A methionine on one strand of the target, a CarD family transcriptional regulator from Selenomonas, offered a binder two things at once: a greasy side chain to lean against and a backbone edge to pair with. The binder was a 63-residue miniprotein. All structures and outcomes here were computed, and no predicted effect on binding has been checked by experiment.

Target sequence: MQVGDRVFYPMHGAGVISGVESCEVLGENKDYFVLKMPMGNLKVMIPQDNVENLGLREIISRDQVEDIRTVLKDKPERVLGSWNKRFHAILERMKKGDILDVAAVMRNLSLQDRHRKISSGERRLMDLARQMLVSELVYACDKTPAEVEQWIDDQLERKSA

Starting binder: MEELTASELYKIGREQAKKEGIDIKNKPFELSVKVEDPNGKVKELYFSFDANGELVHVLIKEA

The predicted pose of the binder on its target:
Amino acid sequence: MQVGDRVFYPMHGAGVISGVESCEVLGENKDYFVLKMPMGNLKVMIPQDNVENLGLREIISRDQVEDIRTVLKDKPERVLGSWNKRFHAILERMKKGDILDVAAVMRNLSLQDRHRKISSGERRLMDLARQMLVSELVYACDKTPAEVEQWIDDQLERKSA
Amino acid sequence: MEELTASELYKIGREQAKKEGIDIKNKPFELSVKVEDPNGKVKELYFSFDANGELVHVLIKEA
């Protein structure tokens, strides 16, 4: 990874490596990536030697966008178990940083919310999943956030029975 | 410069941990602090430190 790379940070979204800075930490010089993530008005400093452990990855290719469309159009999944088990399963799925899992989580919660109000905790996860998905598609498709939001909503459209 | 450097951010985090009485080489910890950058803008800093007192990441959010 290098300055200028478009990257995804699981749970925080997509951004660009804007620079590298050196800092003395406990008597040793350490290099940090500077990430700029415009979707959250967020700047992140990450030690270069920790990027793999944090799950930092490159932005998906355009070819993978069609896989996202397929996930968003598919039937929602039913997750079994108590509320606590379901909540933790959602969180763990999102932490993996696989964009198809993020899309599936966002789809499931969005469609569930249309039928029955989801919990405040689930709403925070739905909003986070949407933010992560939007931020990656902005970079993968070179579109505005508004264009991506509309595209997502179009894929979530369901016909009345 | 208009933005806080990595060294300035690390120093802020270490000073805040000291103020809170946190033993930096004991266990992982997180803390947050509001600061004013050189331009007078308020930023929220979210620090995550590991058990060795090394920085996992810093999130810098405009307040």
């Amino acid at each position: 990874m290098q300055v200028g790379d478009r990257v995804f940070y699981p749970m925080h979204g997509a951004g660009v490596i804007s620079g590298v800075e050196s800092c003395e930490v406990l008597g040793e010089n350490k290099d940090y990536f500077v990430l700029k993530m415009p979707m959250g008005n967020l700047k992140v400093m990450i030690p270069q030697d920790n990027v793999e452990n944090l799950g930092l990855r490159e932005i998906i290719s355009r070819d993978q966008v069609e896989d996202i469309r397929t996930v968003l159009k598919d039937k929602p999944e039913r997750v079994l178990g108590s509320w606590n088990k379901r909540f933790h399963a959602i969180l763990e799925r999102m932490k993996k940083g696989d964009i198809l899992d993020v899309a599936a989580v966002m789809r499931n919660l969005s469609l569930q919310d249309r039928h029955r109000k989801i919990s405040s905790g689930e709403r925070r996860l739905m909003d986070l999943a949407r933010q992560m998905l939007v931020s990656e598609l902005v970079y993968a498709c070179d579109k505005t956030p508004a264009e991506v939001e509309q595209w997502i909503d179009d894929q979530l459209e369901r016909k009345s029975a | 410069m208009e933005e806080l450097t990595a060294s300035e951010l690390y120093k802020i985090g270490r000073e805040q941990a000291k103020k809170e009485g946190i033993d930096i080489k004991n266990k992982p910890f997180e803390l947050s602090v509001k600061v004013e950058d050189p331009n007078g803008k308020v930023k929220e800093l979210y620090f995550s430190f590991d058990a060795n007192g090394e920085l996992v990441h810093v999130l810098i959010k405009e307040a």

At the start, the binder's third strand ran alongside the target's Lys43 to Met45, joined by backbone hydrogen bonds. Its first helix lay against the target's Glu21, Cys23 and Val25. Each trial was compared with the working design, the best found up to that point.

The first trial combined Ala6Ile in the helix with Leu55Ile in a loop. Ala6 had touched target Glu21 and made a backbone hydrogen bond to it, while Leu55 had rested on target Tyr32. The pair ranked higher and became the working design. Ile6 kept the bond and also reached the target's Cys23, Tyr32 and Met45, whereas Ile55 only grazed Tyr32 and Pro47. The binder's Tyr10 gained contact and a hydrogen bond with Tyr32. Better filling of this hydrophobic patch probably helped, though the replacements were not tested separately.

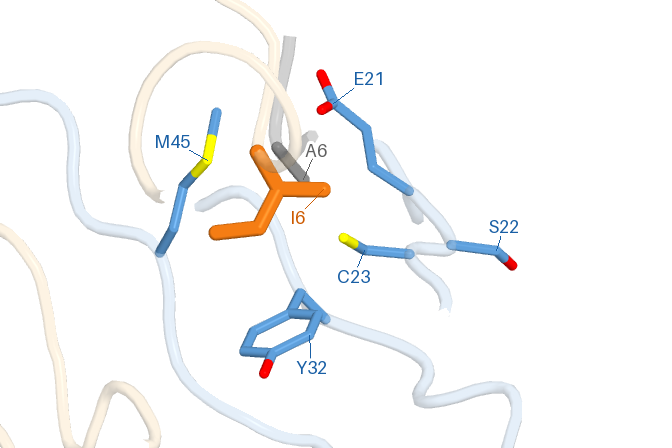
Ala6Ile beside target Glu21, Cys23, Tyr32 and Met45, with the old side chain gray, the new one orange and target residues blue. Only one of the repeated predictions is pictured each time, with dashes for its possible hydrogen bonds; the text counts only contacts that most of the models share.

Next came Val58Ala, at a strand residue that met target Met45 through both backbone and side chain. The ranking was essentially unchanged, and valine stayed. Ala58 lost the side-chain contact but kept the hydrogen bond, suggesting that the backbone mattered more here.

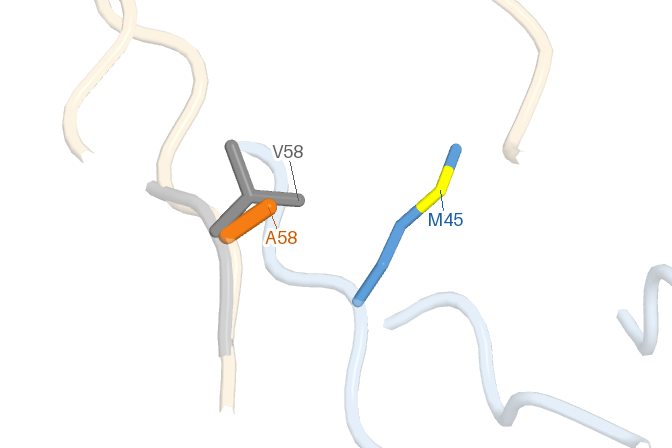
Val58Ala next to target Met45.

Val58Pro altered the same partner of Met45. It ranked far lower, and the binder could not be placed reliably. Proline has no amide hydrogen to donate and fits poorly within a strand, so it probably disrupted the pairing.

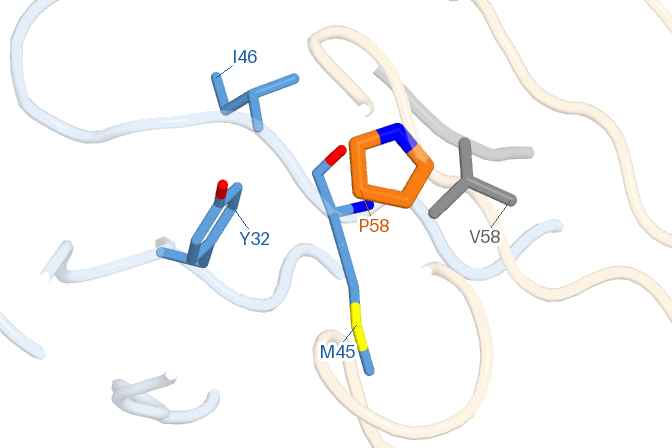
Val58Pro laid onto the earlier design's pose, near target Tyr32, Met45 and Ile46.

Farther along the strand, Lys61Arg replaced a residue lying against target Leu42. This ranked higher and was carried forward. Arg61 touched the same leucine, so the contacts did not explain the gain.

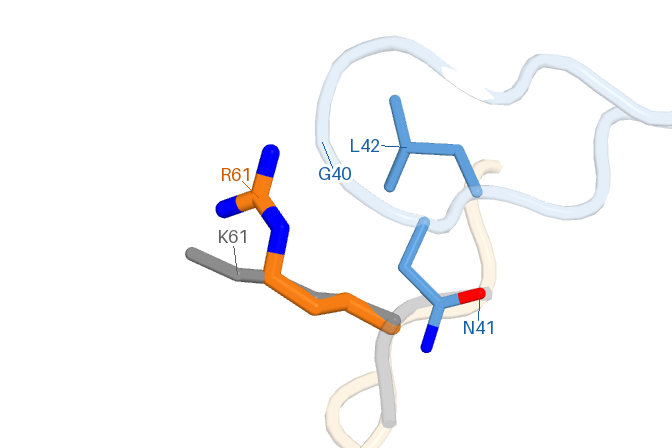
Lys61Arg beside target Gly40, Asn41 and Leu42.

The following trial paired Glu3Met with Leu9Asp. Glu3 had formed a salt bridge with target Lys43, and Leu9 had leaned on target Met45. The variant ranked far lower. The binder shifted, Met3 merely brushed the target's Cys23 to Val25, and Asp9 found no lasting partner. The binder's Ile6 also lost its hold on Glu21 and Cys23. A charge beside the nonpolar methionine was a plausible cause, but either replacement could have contributed.

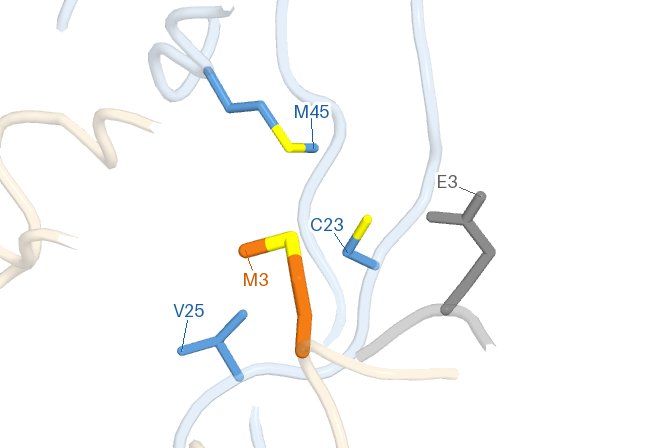
Glu3Met, with the old binder laid onto the new pose, near target Cys23, Val25 and Met45.

Tyr10Phe removed the hydroxyl from a helix residue that touched target Val25 and Tyr32 and hydrogen-bonded to the latter. The design ranked lower. Phe10 retained only Val25, which suggested that the hydroxyl had helped seat the ring against Tyr32.

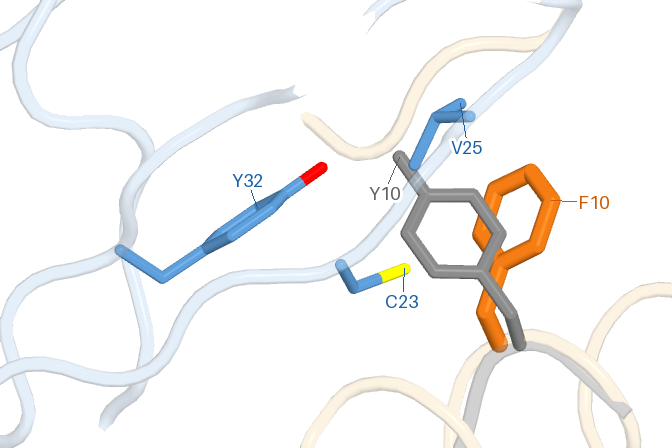
Tyr10Phe among target Cys23, Val25 and Tyr32.

With Leu59Tyr, an aromatic ring replaced a strand side chain resting on target Val44. It ranked lower, even though Tyr59 hydrogen-bonded to the target's Tyr9 and His12 and touched His12, Leu42 and Val44. The added contacts did not account for that result; perhaps the ring was an awkward fit in a space that suited leucine.

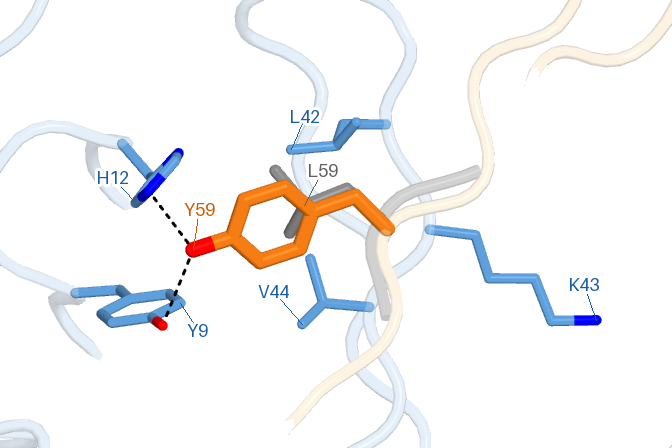
Leu59Tyr with target Tyr9, His12, Leu42 and Val44.

Ile6Asn put a polar side chain where isoleucine had contacted the target's Glu21, Cys23, Tyr32 and Met45. The variant ranked far lower and yielded no trustworthy binding arrangement. Asparagine is similar in size, but its amide would probably give up water on this largely nonpolar surface for little in return.

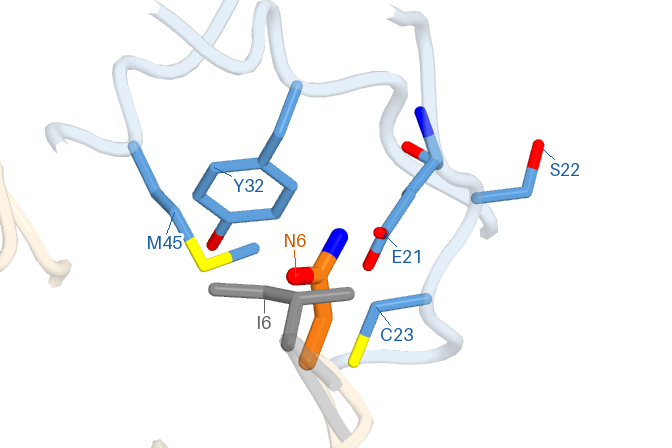
Ile6Asn near target Glu21, Cys23, Tyr32 and Met45.

Ile6Phe, at that same patch, was tried with Ile60Glu, at a residue that touched target Lys43 and paired with its backbone. Together they ranked far lower. Glu60 preserved both interactions but formed no salt bridge. Phe6 still reached Cys23, Tyr32 and Met45, yet lost Glu21, and the binder's Tyr10 parted from Tyr32. The larger ring may have displaced the helix, although a cost from the glutamate could not be excluded.

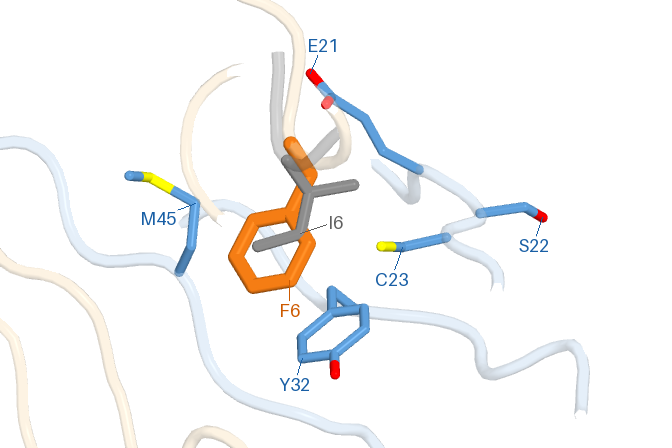
Ile6Phe beside target Glu21, Cys23, Tyr32 and Met45.

Val58Phe and Leu59Thr changed neighboring strand residues, the partners of target Met45 and Val44 respectively. This combination ranked far lower, with no dependable model of the complex. Phenylalanine might have crowded the strand pairing, and threonine might have covered Val44 less well.

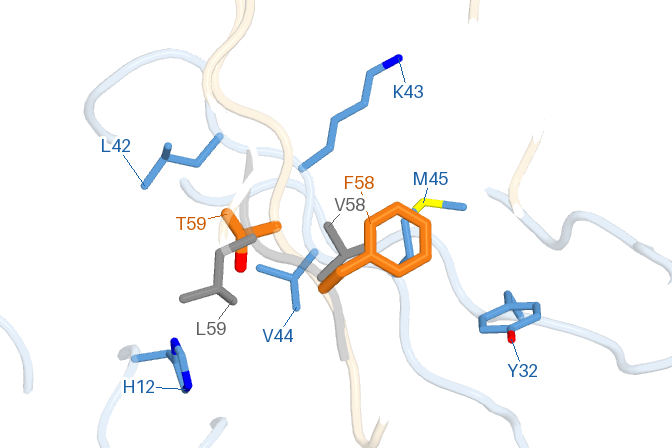
Val58Phe and Leu59Thr near target His12, Tyr32, Val44 and Met45.

Tyr10Phe returned, now with Glu54Trp. Tyr10 had contacted target Val25 and Tyr32, while the loop residue Glu54 had touched Val25 and formed a salt bridge with target Lys30. The ranking held about level, and neither replacement was adopted. Phe10 met the target's Cys23, Val25 and Tyr32, and Trp54 lay across Val25, Glu28 and Lys30. Since Tyr10Phe alone had ranked lower, tryptophan apparently compensated, perhaps through its broad surface.

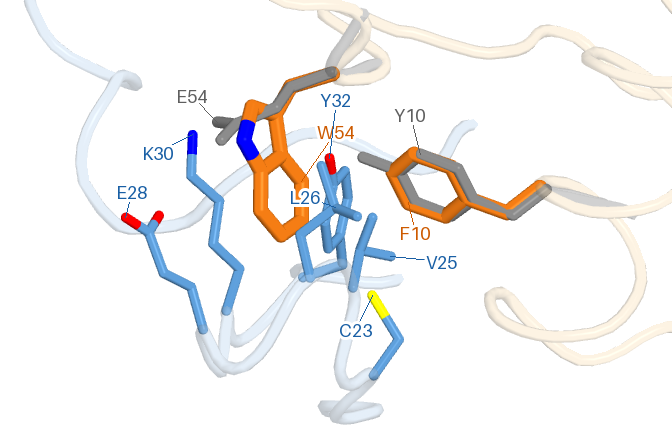
Glu54Trp and Tyr10Phe around target Val25, Glu28, Lys30 and Tyr32.

Another trial joined Tyr10Arg, Ile55Asp and Leu59Phe. On the target, the old residues had respectively contacted Val25 and Tyr32, grazed Tyr32 and Pro47, and rested on Val44. The result ranked far lower, and its placement was uncertain. Two new charges near Tyr32 may have been unfavorable, but the three effects could not be separated.

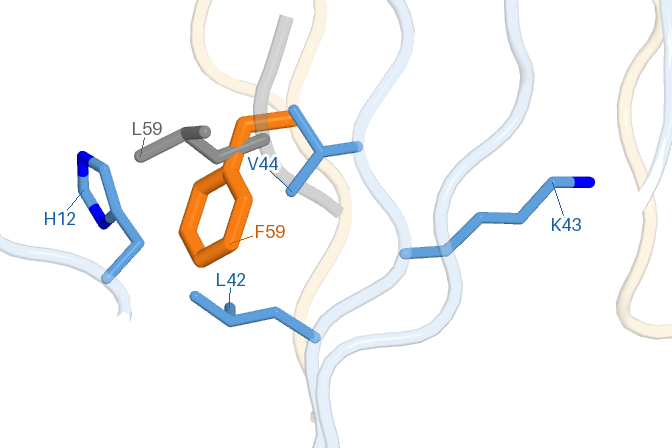
Leu59Phe laid onto the earlier design's pose, near target His12, Leu42 and Val44.

Leu59Phe was also combined with Tyr10Trp and Asn52Asp. Leu59 and Tyr10 had been the partners of target Val44 and of Val25 and Tyr32, while Asn52 had only skimmed target Leu26. This design ranked lower. Phe59 spread over the target's Tyr9, His12, Leu42 and Val44. Trp10 added Met45 and Pro47 but lacked the hydrogen bond to Tyr32, and Asp52 had no consistent contact. That missing bond or the ring at position 59 could have been responsible, in line with the single replacements.

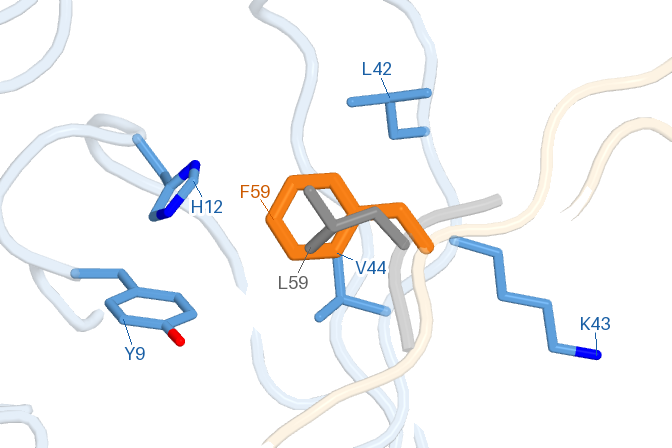
Leu59Phe with target Tyr9, His12, Leu42 and Val44.

Tyr10Leu, Val58Trp and Arg61Ile then replaced binder residues facing target Val25 and Tyr32, Met45, and Leu42, in that order. The variant ranked far lower and had no convincing docked structure. Bulk at position 58 was again a suspect, but the design had also given up the tyrosine and the previously favored arginine.

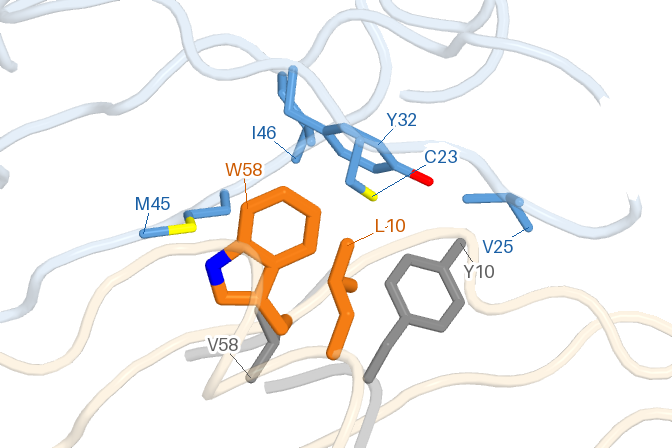
Val58Trp and Tyr10Leu laid onto the earlier design's pose, near target Val25, Tyr32 and Met45.

Ile6Leu changed the branching of the side chain that touched target Glu21, Cys23, Tyr32 and Met45. It came with Lys25Asn, in a binder loop that had lightly contacted target Leu26. The pair ranked far lower. Leu6 lost Glu21, including the backbone bond, and Asn25 made no stable contact. The binder's Leu9 and Val58 both lost their side-chain contact with Met45. Shape at position 6 may therefore have mattered as well as hydrophobicity, though the loop replacement clouded that inference.

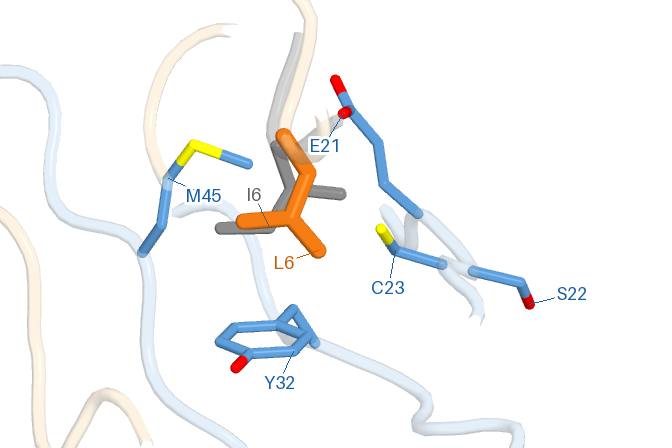
Ile6Leu beside target Glu21, Cys23, Tyr32 and Met45.

Met1Gln, Glu3Asn and Ser7Arg altered the binder's amino-terminal end. Met1 had no regular partner, Glu3 had its salt bridge to target Lys43, and Ser7 had just reached target Cys23. This set ranked higher and was kept. Gln1 remained free, Asn3 only brushed Lys43, and Arg7 settled against Cys23. Arginine's longer side chain may have helped, but no replacement was isolated. The salt bridge was evidently dispensable in this combination.

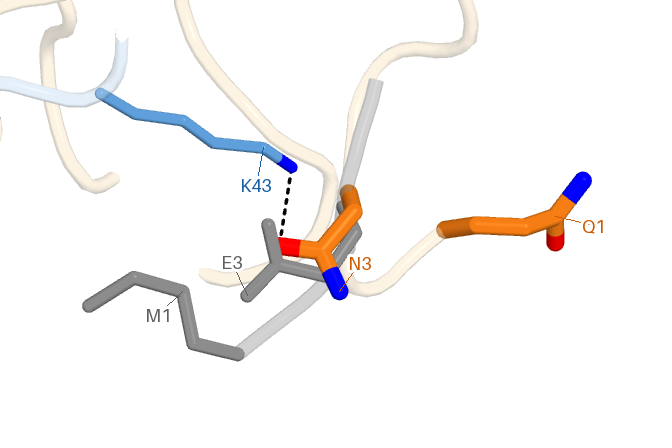
Glu3Asn and Met1Gln, with target Lys43.

That design was the best overall, carrying Met1Gln, Glu3Asn, Ala6Ile, Ser7Arg, Leu55Ile and Lys61Arg. It ranked far higher than the start, and its interface was predicted with confidence.

Final binder: QENLTIRELYKIGREQAKKEGIDIKNKPFELSVKVEDPNGKVKELYFSFDANGEIVHVLIREA

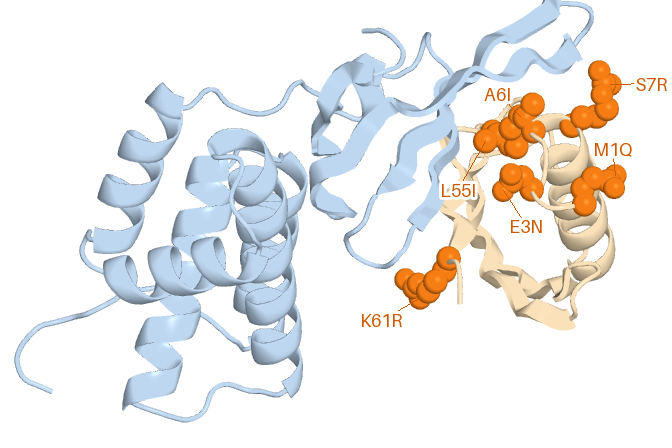
The whole final complex, with the target pale blue, the binder pale orange and side chains that differ from the start as orange spheres.

The predictions favored a binder that paired a strand with the target's edge and covered the adjacent hydrophobic patch with a helix. On the strand, binder positions 58 and 60 supplied backbone bonds to Met45 and Lys43. Position 58 suited a small residue, valine or alanine, and position 60 retained isoleucine. Leucine was preferred at 59, against target Val44, and arginine at 61, against Leu42. The binder's His57 bonded to target Tyr9.

On the helix, the models favored isoleucine at 6, with its backbone bond to target Glu21, and tyrosine at 10, bonded to Tyr32. Binder Leu9 covered Met45 and Arg7 covered Cys23, while loop residue Glu54 paired with target Lys30. The predictions argued against proline at 58, a polar side chain at 6 and tyrosine at 59. Less certainly, since these came only in combinations, they discouraged large rings at 58, leucine or phenylalanine at 6, and charges at 9, 10 or 55.